Student: This site has a phenylalanine in the middle of a helical surface, with small residues, isoleucines and acids around it. The target is a Sel1 repeat family protein from Burkholderiaceae, possibly just one domain, and the binder is a nanobody, numbered sequentially along its chain.

Target: MSKYFLEGREVPETDAASAWFAHAASSGIEISRAIDIWEDAATLEGDNSRLAVGEAGIRIEFTTKK

Starting nanobody: QVKLQQSGGGLVQPGGSLRLSCAASESIDGDYFWGWYRQAPGNQRELVATILHRGLKFYADSVKGRFTISRDNAKNTVYLQMNNLEPGDTAVYYCNLQIRNPRGTWDEYWGQGTQVTVSS

A model of the two together, with the target as the first chain:
């Protein structure tokens, strides 16, 4: 299960998501685009999307299960 | 083909409450989200509230704690409960539905708008 950090503090996913969507709204990013970025940032292949959510102070740390 | 029908709205005194409804003409399959927007004369349309597919809700700062978005998936309907209304909430309110299509992009649908007027 992934961990979510907001400004360096671990938070529930829902708090991180809320901060992202608030940032997106204030930055003029359409909600559909913000959803696409959020979903992509949660994948291992989503490096560019993680940079975008990083502008809102969000870091996602993955937990890989074997 | 999907059509959105809004209801509710009207004239209310400051401090009052209204509940807006918006129903889709058919069941919605797959990923989708609802939003409420408003537009006062001379202003750009602004996002008021949204409820995402997984149920996450968020609100514009100006309405937090006073407005609540909710949905009834069985009725293909979204609601906006508006409490403690202020004159600054006067606007035409629009519901918005976006549905993820098979290409992975979003089809967007708008309701017809309903007037909310907060005045003594």
């Amino acid at each position: 299960m992934s961990k979510y950090f907001l400004e360096g503090r671990e938070v529930p996913e829902t708090d991180a998501a809320s901060a992202w969507f608030a940032h997106a709204a204030s930055s003029g990013i359409e909600i559909s685009r913000a959803i696409d970025i959020w979903e992509d940032a949660a994948t291992l292949e989503g490096d560019n999307s993680r940079l975008a959510v990083g502008e809102a102070g969000i870091r996602i740390e993955f937990t890989t299960k074997k | 083909q999907v059509k959105l029908q809004q209801s509710g709205g009207g004239l209310v005194q400051p401090g009052g409450s209204l509940r807006l409804s918006c129903a889709a003409s058919e069941s919605i399959d797959g990923d989708y989200f609802w939003g409420w927007y408003r537009q006062a004369p001379g202003n750009q349309r602004e996002l008021v509230a949204t409820i995402l597919h997984r149920g996450l809700k968020f609100y514009a700062d100006s309405v937090k704690g006073r407005f609540t978005i909710s949905r009834d998936n069985a009725k293909n309907t979204v609601y906006l409960q508006m409490n403690n209304l202020e004159p600054g909430d006067t606007a035409v309110y629009y519901c918005n539905l976006q549905i993820r299509n098979p290409r992975g992009t979003w089809d967007e649908y708008w309701g017809q708008g309903t007037q909310v007027t907060v005045s003594s």

How do they meet?

Tutor: The structures and outcomes here are all computed, and real binding may differ. That phenylalanine, target F21, lies against L52, L56 and F58 of the binder's CDR2. F33 in CDR1 covers target I31, S32 and I35, and framework L47 also meets I31. Binder R54 forms a salt bridge with target E13. In CDR3, R100 pairs with target D36 and E39, while W106 rests on S32 and I35 and hydrogen-bonds to D36.

Student: What does T50V+F58Y do in CDR2?

Tutor: The modelled interface improves, making this the running best. T50 only grazed target I31, whereas the similarly shaped but nonpolar valine packs against it. Y58 keeps target F21 and trades I31 for A22, and binder L56 gains contact with target E13. This variant alone cannot divide the credit.

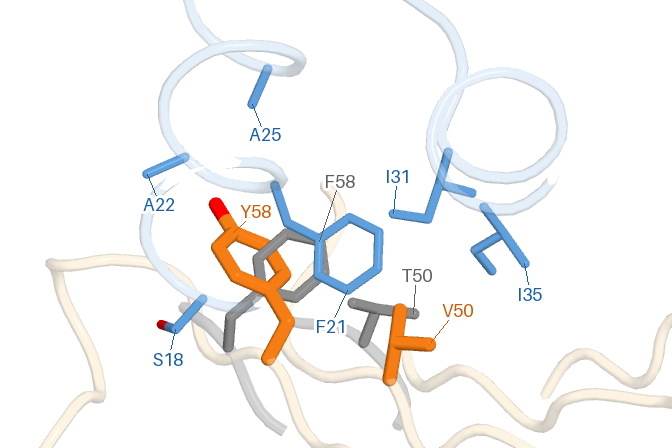
T50V+F58Y near target F21, A22 and I31, with old side chains gray, new ones orange and target residues blue. Only one of the repeated predictions is pictured each time, with dashes for its possible hydrogen bonds; only those that persist from model to model count as bonds in the text.

Student: And G30V+K57L, in CDR1 and CDR2?

Tutor: It ranks better, and both substitutions carry forward. Position 30 makes no consistent target contact as glycine or valine. K57 merely brushed target S18, while L57 hydrogen-bonds to it through the backbone. Leucine may help position the main chain, though either substitution could contribute.

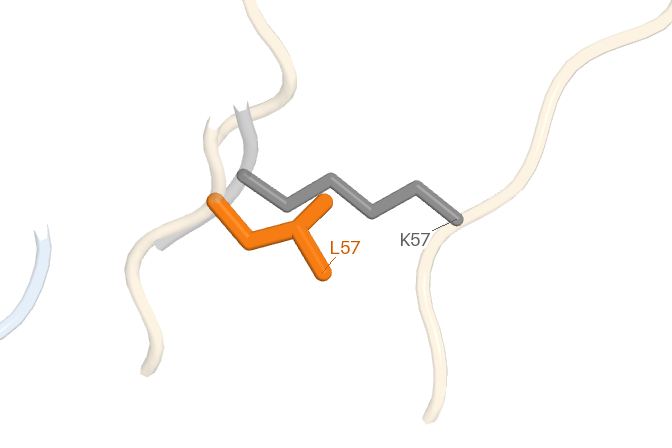
K57L, with no target residue near enough to draw.

Student: How does R54P+L56I fare in CDR2?

Tutor: It scores far below the running best and is dropped. Proline cannot replace the salt bridge to target E13. L56 sat against target E13, T14 and A17, but isoleucine only skims them and F21. Both substitutions restrict the backbone, which may distort the loop.

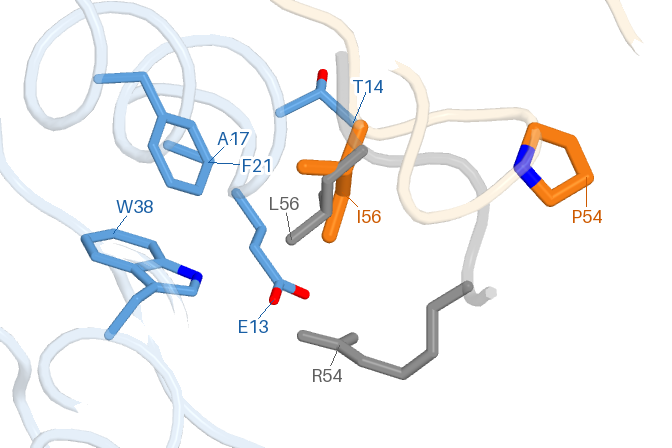
R54P+L56I beside target E13, T14, A17 and F21.

Student: What about reverting with V50T?

Tutor: The modelled interface deteriorates sharply, so valine stays. Close contact with target I31 fades, and binder D31 moves away from the like-charged target E39, with no net benefit. Swapping a methyl for a hydroxyl changes little in size, suggesting that this spot favors nonpolar chemistry.

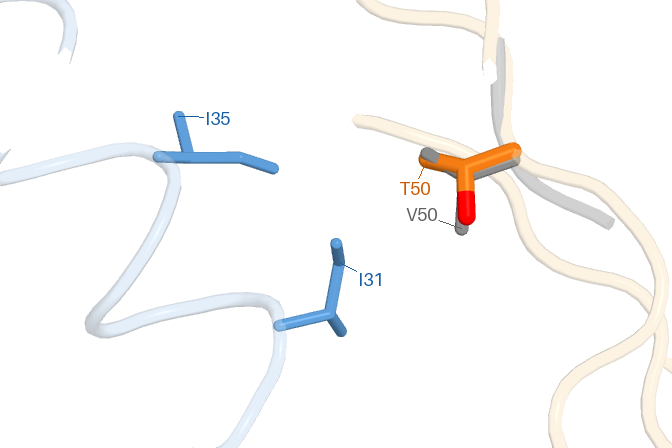
V50T beside target I31 and I35.

Student: What happens with Y58P+R100A?

Tutor: It ranks far worse, and the prediction cannot place the binder reliably. In the running best, Y58 covers target F21, A22 and A25, and R100 pairs with target D36 and E39. An aromatic ring and a positive charge disappear together, so neither takes the blame alone.

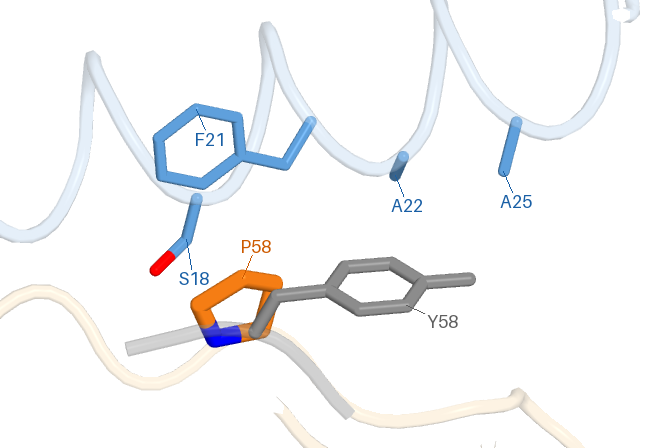
Y58P laid onto the earlier design's pose, near target S18, F21, A22 and A25.

Student: And D31E+R54P?

Tutor: This scores below the running best and is set aside. Binder E31 still puts a negative charge near target E39. P54 again forfeits the E13 salt bridge, while binder L52 loses target F21 and I35, and L56 loses E13. The proline plausibly unsettles its neighbors.

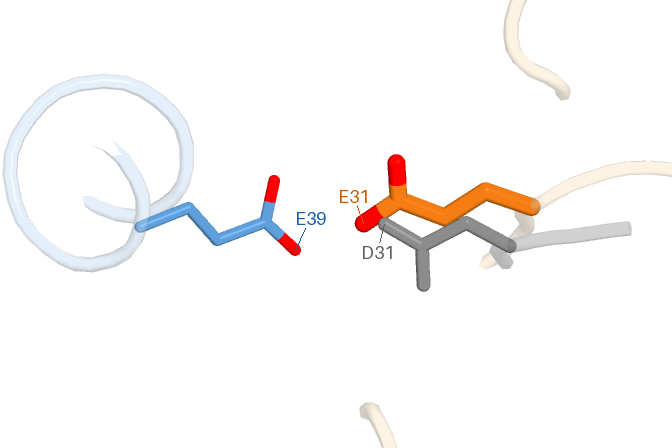
D31E near target E39.

Student: What comes of F33D+L56I?

Tutor: The modelled interface deteriorates greatly, leaving no dependable pose. F33 covered target I31, S32 and I35, and a charged aspartate seems ill suited to that largely greasy patch. Leucine's fit against target E13, T14 and A17 may also be missed.

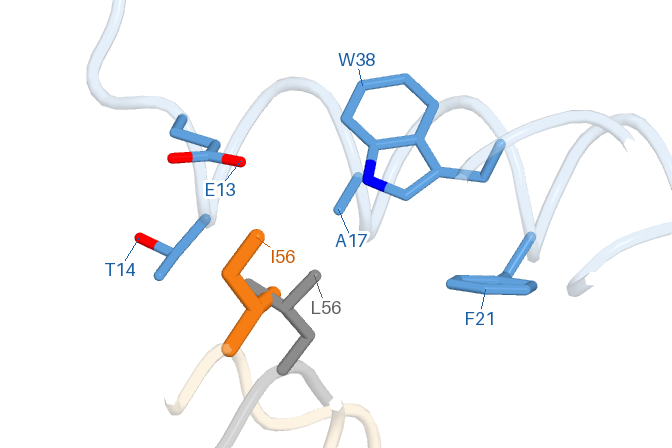
L56I near target E13, T14, A17 and F21.

Student: How about D31E+V50L?

Tutor: It ranks about level, so the running best stands. The like-charge pairing with target E39 persists. L50 keeps target I31 and reaches F21, and binder Y58 adds target S18. Position 50 apparently has room for a larger nonpolar residue, though the extra contacts bring this pair no advantage.

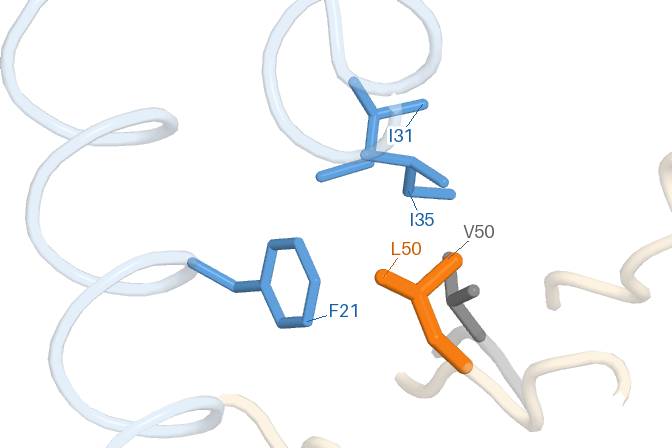
V50L beside target F21, I31 and I35.

Student: What does D31A+L56R give?

Tutor: A variant that scores far below the running best, with no trustworthy placement. Alanine removes the acid near target E39, and arginine might seem a match for target E13. But leucine also lay against target T14 and A17, where a long charged chain may fit poorly. The two effects cannot be separated.

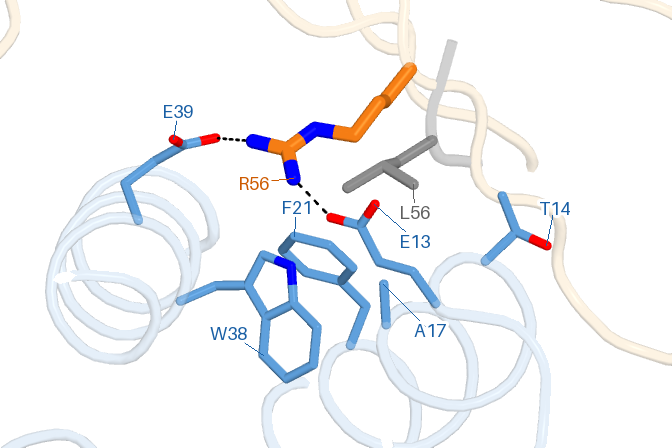
L56R near target E13, T14, A17, F21, W38 and E39.

Student: And L57S alone?

Tutor: It ranks much worse, so leucine remains. The backbone hydrogen bond to target S18 vanishes, binder Y58 loses target A22, and W106 shifts its packing from target I35 to D36. Serine has the same backbone groups, so the side chain probably matters by shaping the loop.

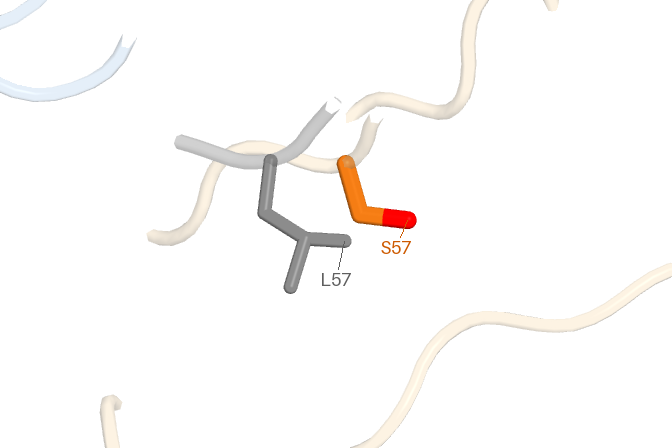
L57S, with no target residue close enough to show.

Student: What about L52T, in CDR2?

Tutor: The modelled interface improves, and this becomes the running best. The smaller threonine keeps target I35 but gives up F21, which binder L56 now contacts. R54 adds a salt bridge to target E39, R100 loses its own, and binder D31 no longer sits near that acid. Less bulk may let the loop settle more comfortably.

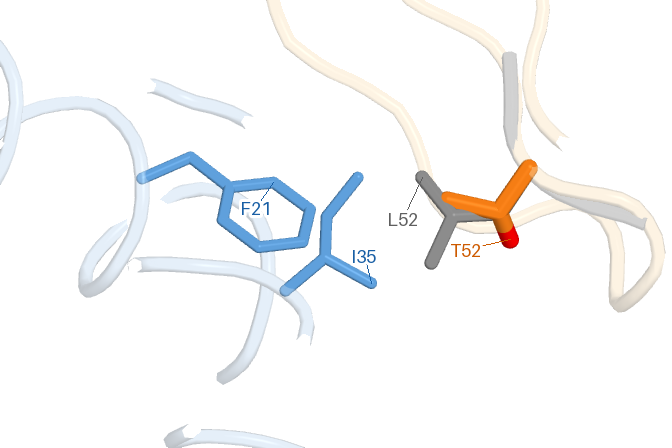
L52T beside target F21 and I35.

Student: How does F33G do?

Tutor: It scores far below the new running best. Where the ring covered target I31, S32 and I35, glycine scarcely reaches I35. Binder L56 loses target F21, and L57 its bond to S18. New contacts from binder T52 to F21, R54 to E39 and Q98 to S32 apparently cannot compensate.

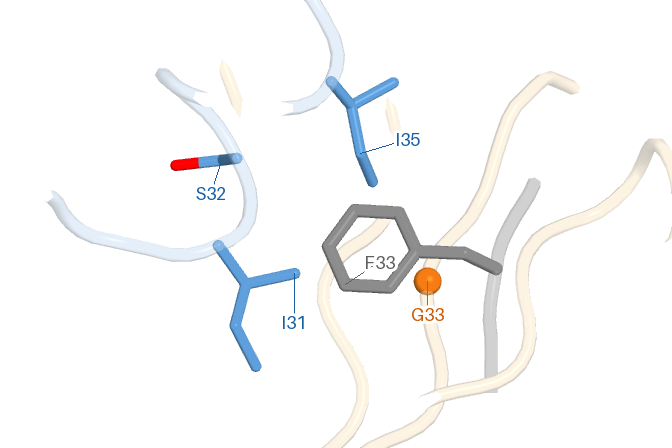
F33G beside target I31, S32 and I35.

Student: And R54K?

Tutor: The ranking is essentially unchanged, and arginine is kept. Lysine holds target E13 but not E39, which binder R100 takes back. Binder T52 gains target F21, and D31 again approaches E39. Either positive side chain seems to serve.

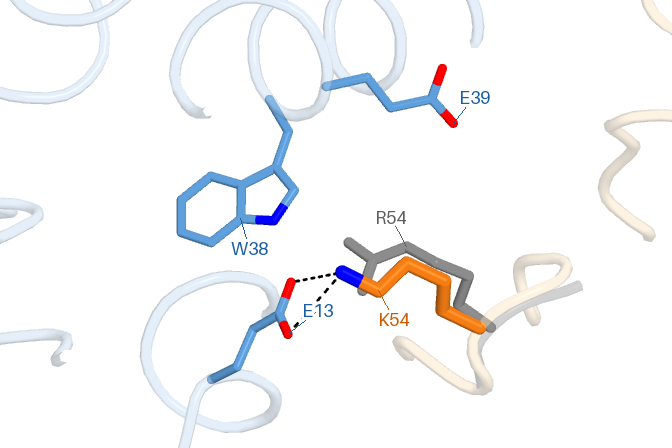
R54K near target E13, W38 and E39.

Student: What is the effect of F33L?

Tutor: It ranks worse, so phenylalanine stays. Leucine retains target S32 and I35 but loses I31. Being hydrophobic seems insufficient here without the ring's reach.

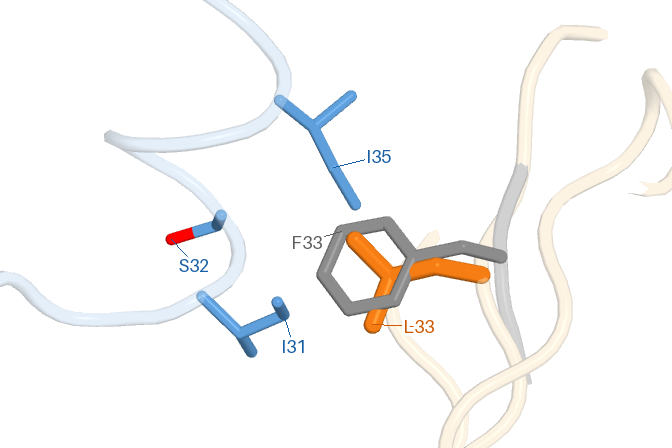
F33L near target I31, S32 and I35.

Student: What about F33I+W106N?

Tutor: The modelled interface deteriorates, and neither is adopted. Binder I33 likewise misses target I31. W106 lay on target S32 and hydrogen-bonded to D36, whereas asparagine only brushes S32. Binder L56 gains target W38 and Y58 gains I31, without making up the difference. Tryptophan's own share remains uncertain.

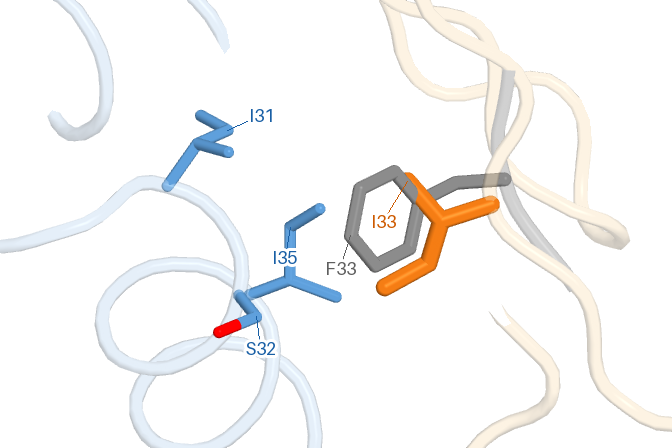
F33I beside target I31, S32 and I35.

Student: And F33M+L57T?

Tutor: That scores well below the running best, a large drop. Methionine keeps target S32 and I35 and also misses I31. T57 preserves the backbone bond to target S18, so the contacts don't fully explain the size of the fall.

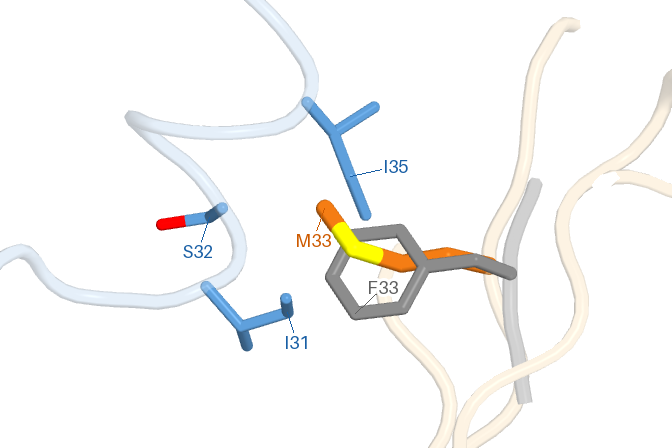
F33M near target I31, S32 and I35.

Student: How does R54N+Y58D turn out?

Tutor: It ranks far worse, with no reliable binding arrangement. Neutral asparagine cannot form arginine's salt bridges to target E13 and E39. Aspartate replaces the ring over target F21, A22 and A25 with a charge. Both are plausible causes.

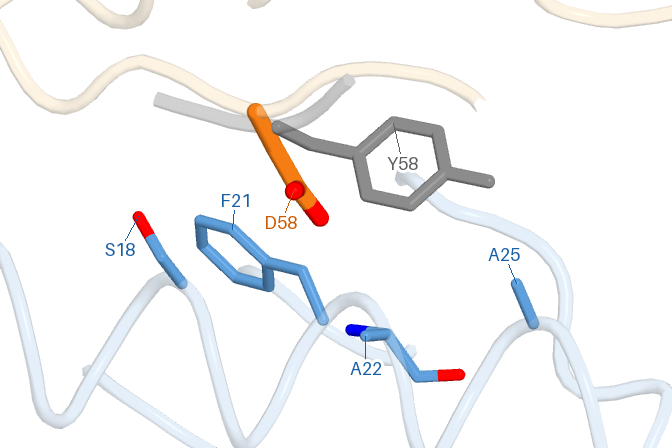
Y58D laid onto the earlier design's pose, beside target S18, F21, A22 and A25.

Student: And R54W+L56V?

Tutor: The modelled interface deteriorates severely. W54 loses both salt bridges and only grazes target E39. The shorter V56 has no lasting contact, where leucine met target E13, T14, A17 and F21. Binder T52 loses target I35, while L57 moves onto F21 and I35 and R100 regains E39, suggesting a shifted loop.

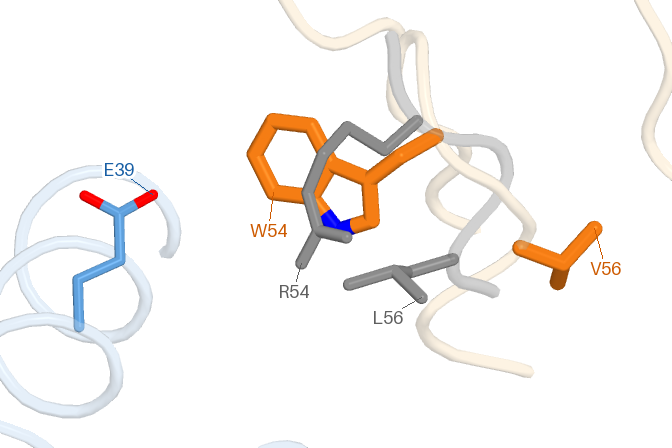
R54W+L56V near target E39, with the old binder laid onto the new pose.

Student: Which design is best overall?

Tutor: The one carrying G30V+T50V+L52T+K57L+F58Y. It ranks far better than the start, and its interface is predicted with confidence.

Final nanobody: QVKLQQSGGGLVQPGGSLRLSCAASESIDVDYFWGWYRQAPGNQRELVAVITHRGLLYYADSVKGRFTISRDNAKNTVYLQMNNLEPGDTAVYYCNLQIRNPRGTWDEYWGQGTQVTVSS

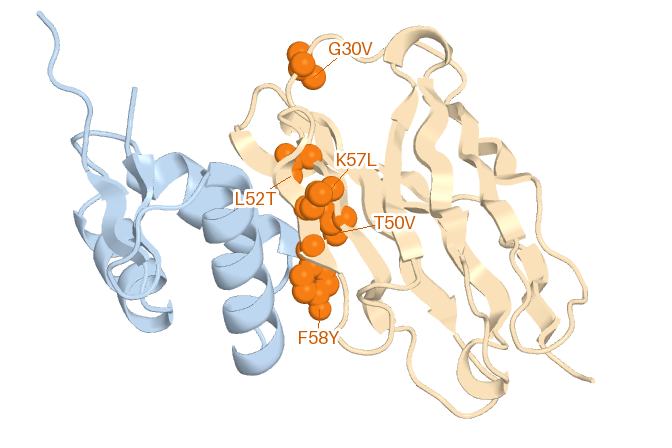
The final complex, with the target pale blue, the binder pale orange and side chains that differ from the start as orange spheres.

Student: So what does this target want from a binder?

Tutor: The predictions favor a nonpolar center with positive charges by the target's acids. Over target I31, S32 and I35, they favor phenylalanine at binder position 33, since every replacement that yielded a pose lost I31. Beside L47, position 50 prefers a nonpolar residue such as valine, and threonine outdoes leucine at 52.

Around target F21, the best design has leucine at binder position 56 and an aromatic ring at 58, though both were only changed alongside other positions. Leucine at 57 appears to support the backbone bond to target S18. Position 54 takes arginine or lysine to meet target E13. R100 and W106 engage target D36, but their individual contributions are unresolved.

The predictions argue against shrinking the binder's F33, putting threonine at 50 or serine at 57, and probably against removing the charge at 54 or placing acids on the nonpolar patches. They also caution against chasing extra contacts, since several variants gained some and still ranked worse.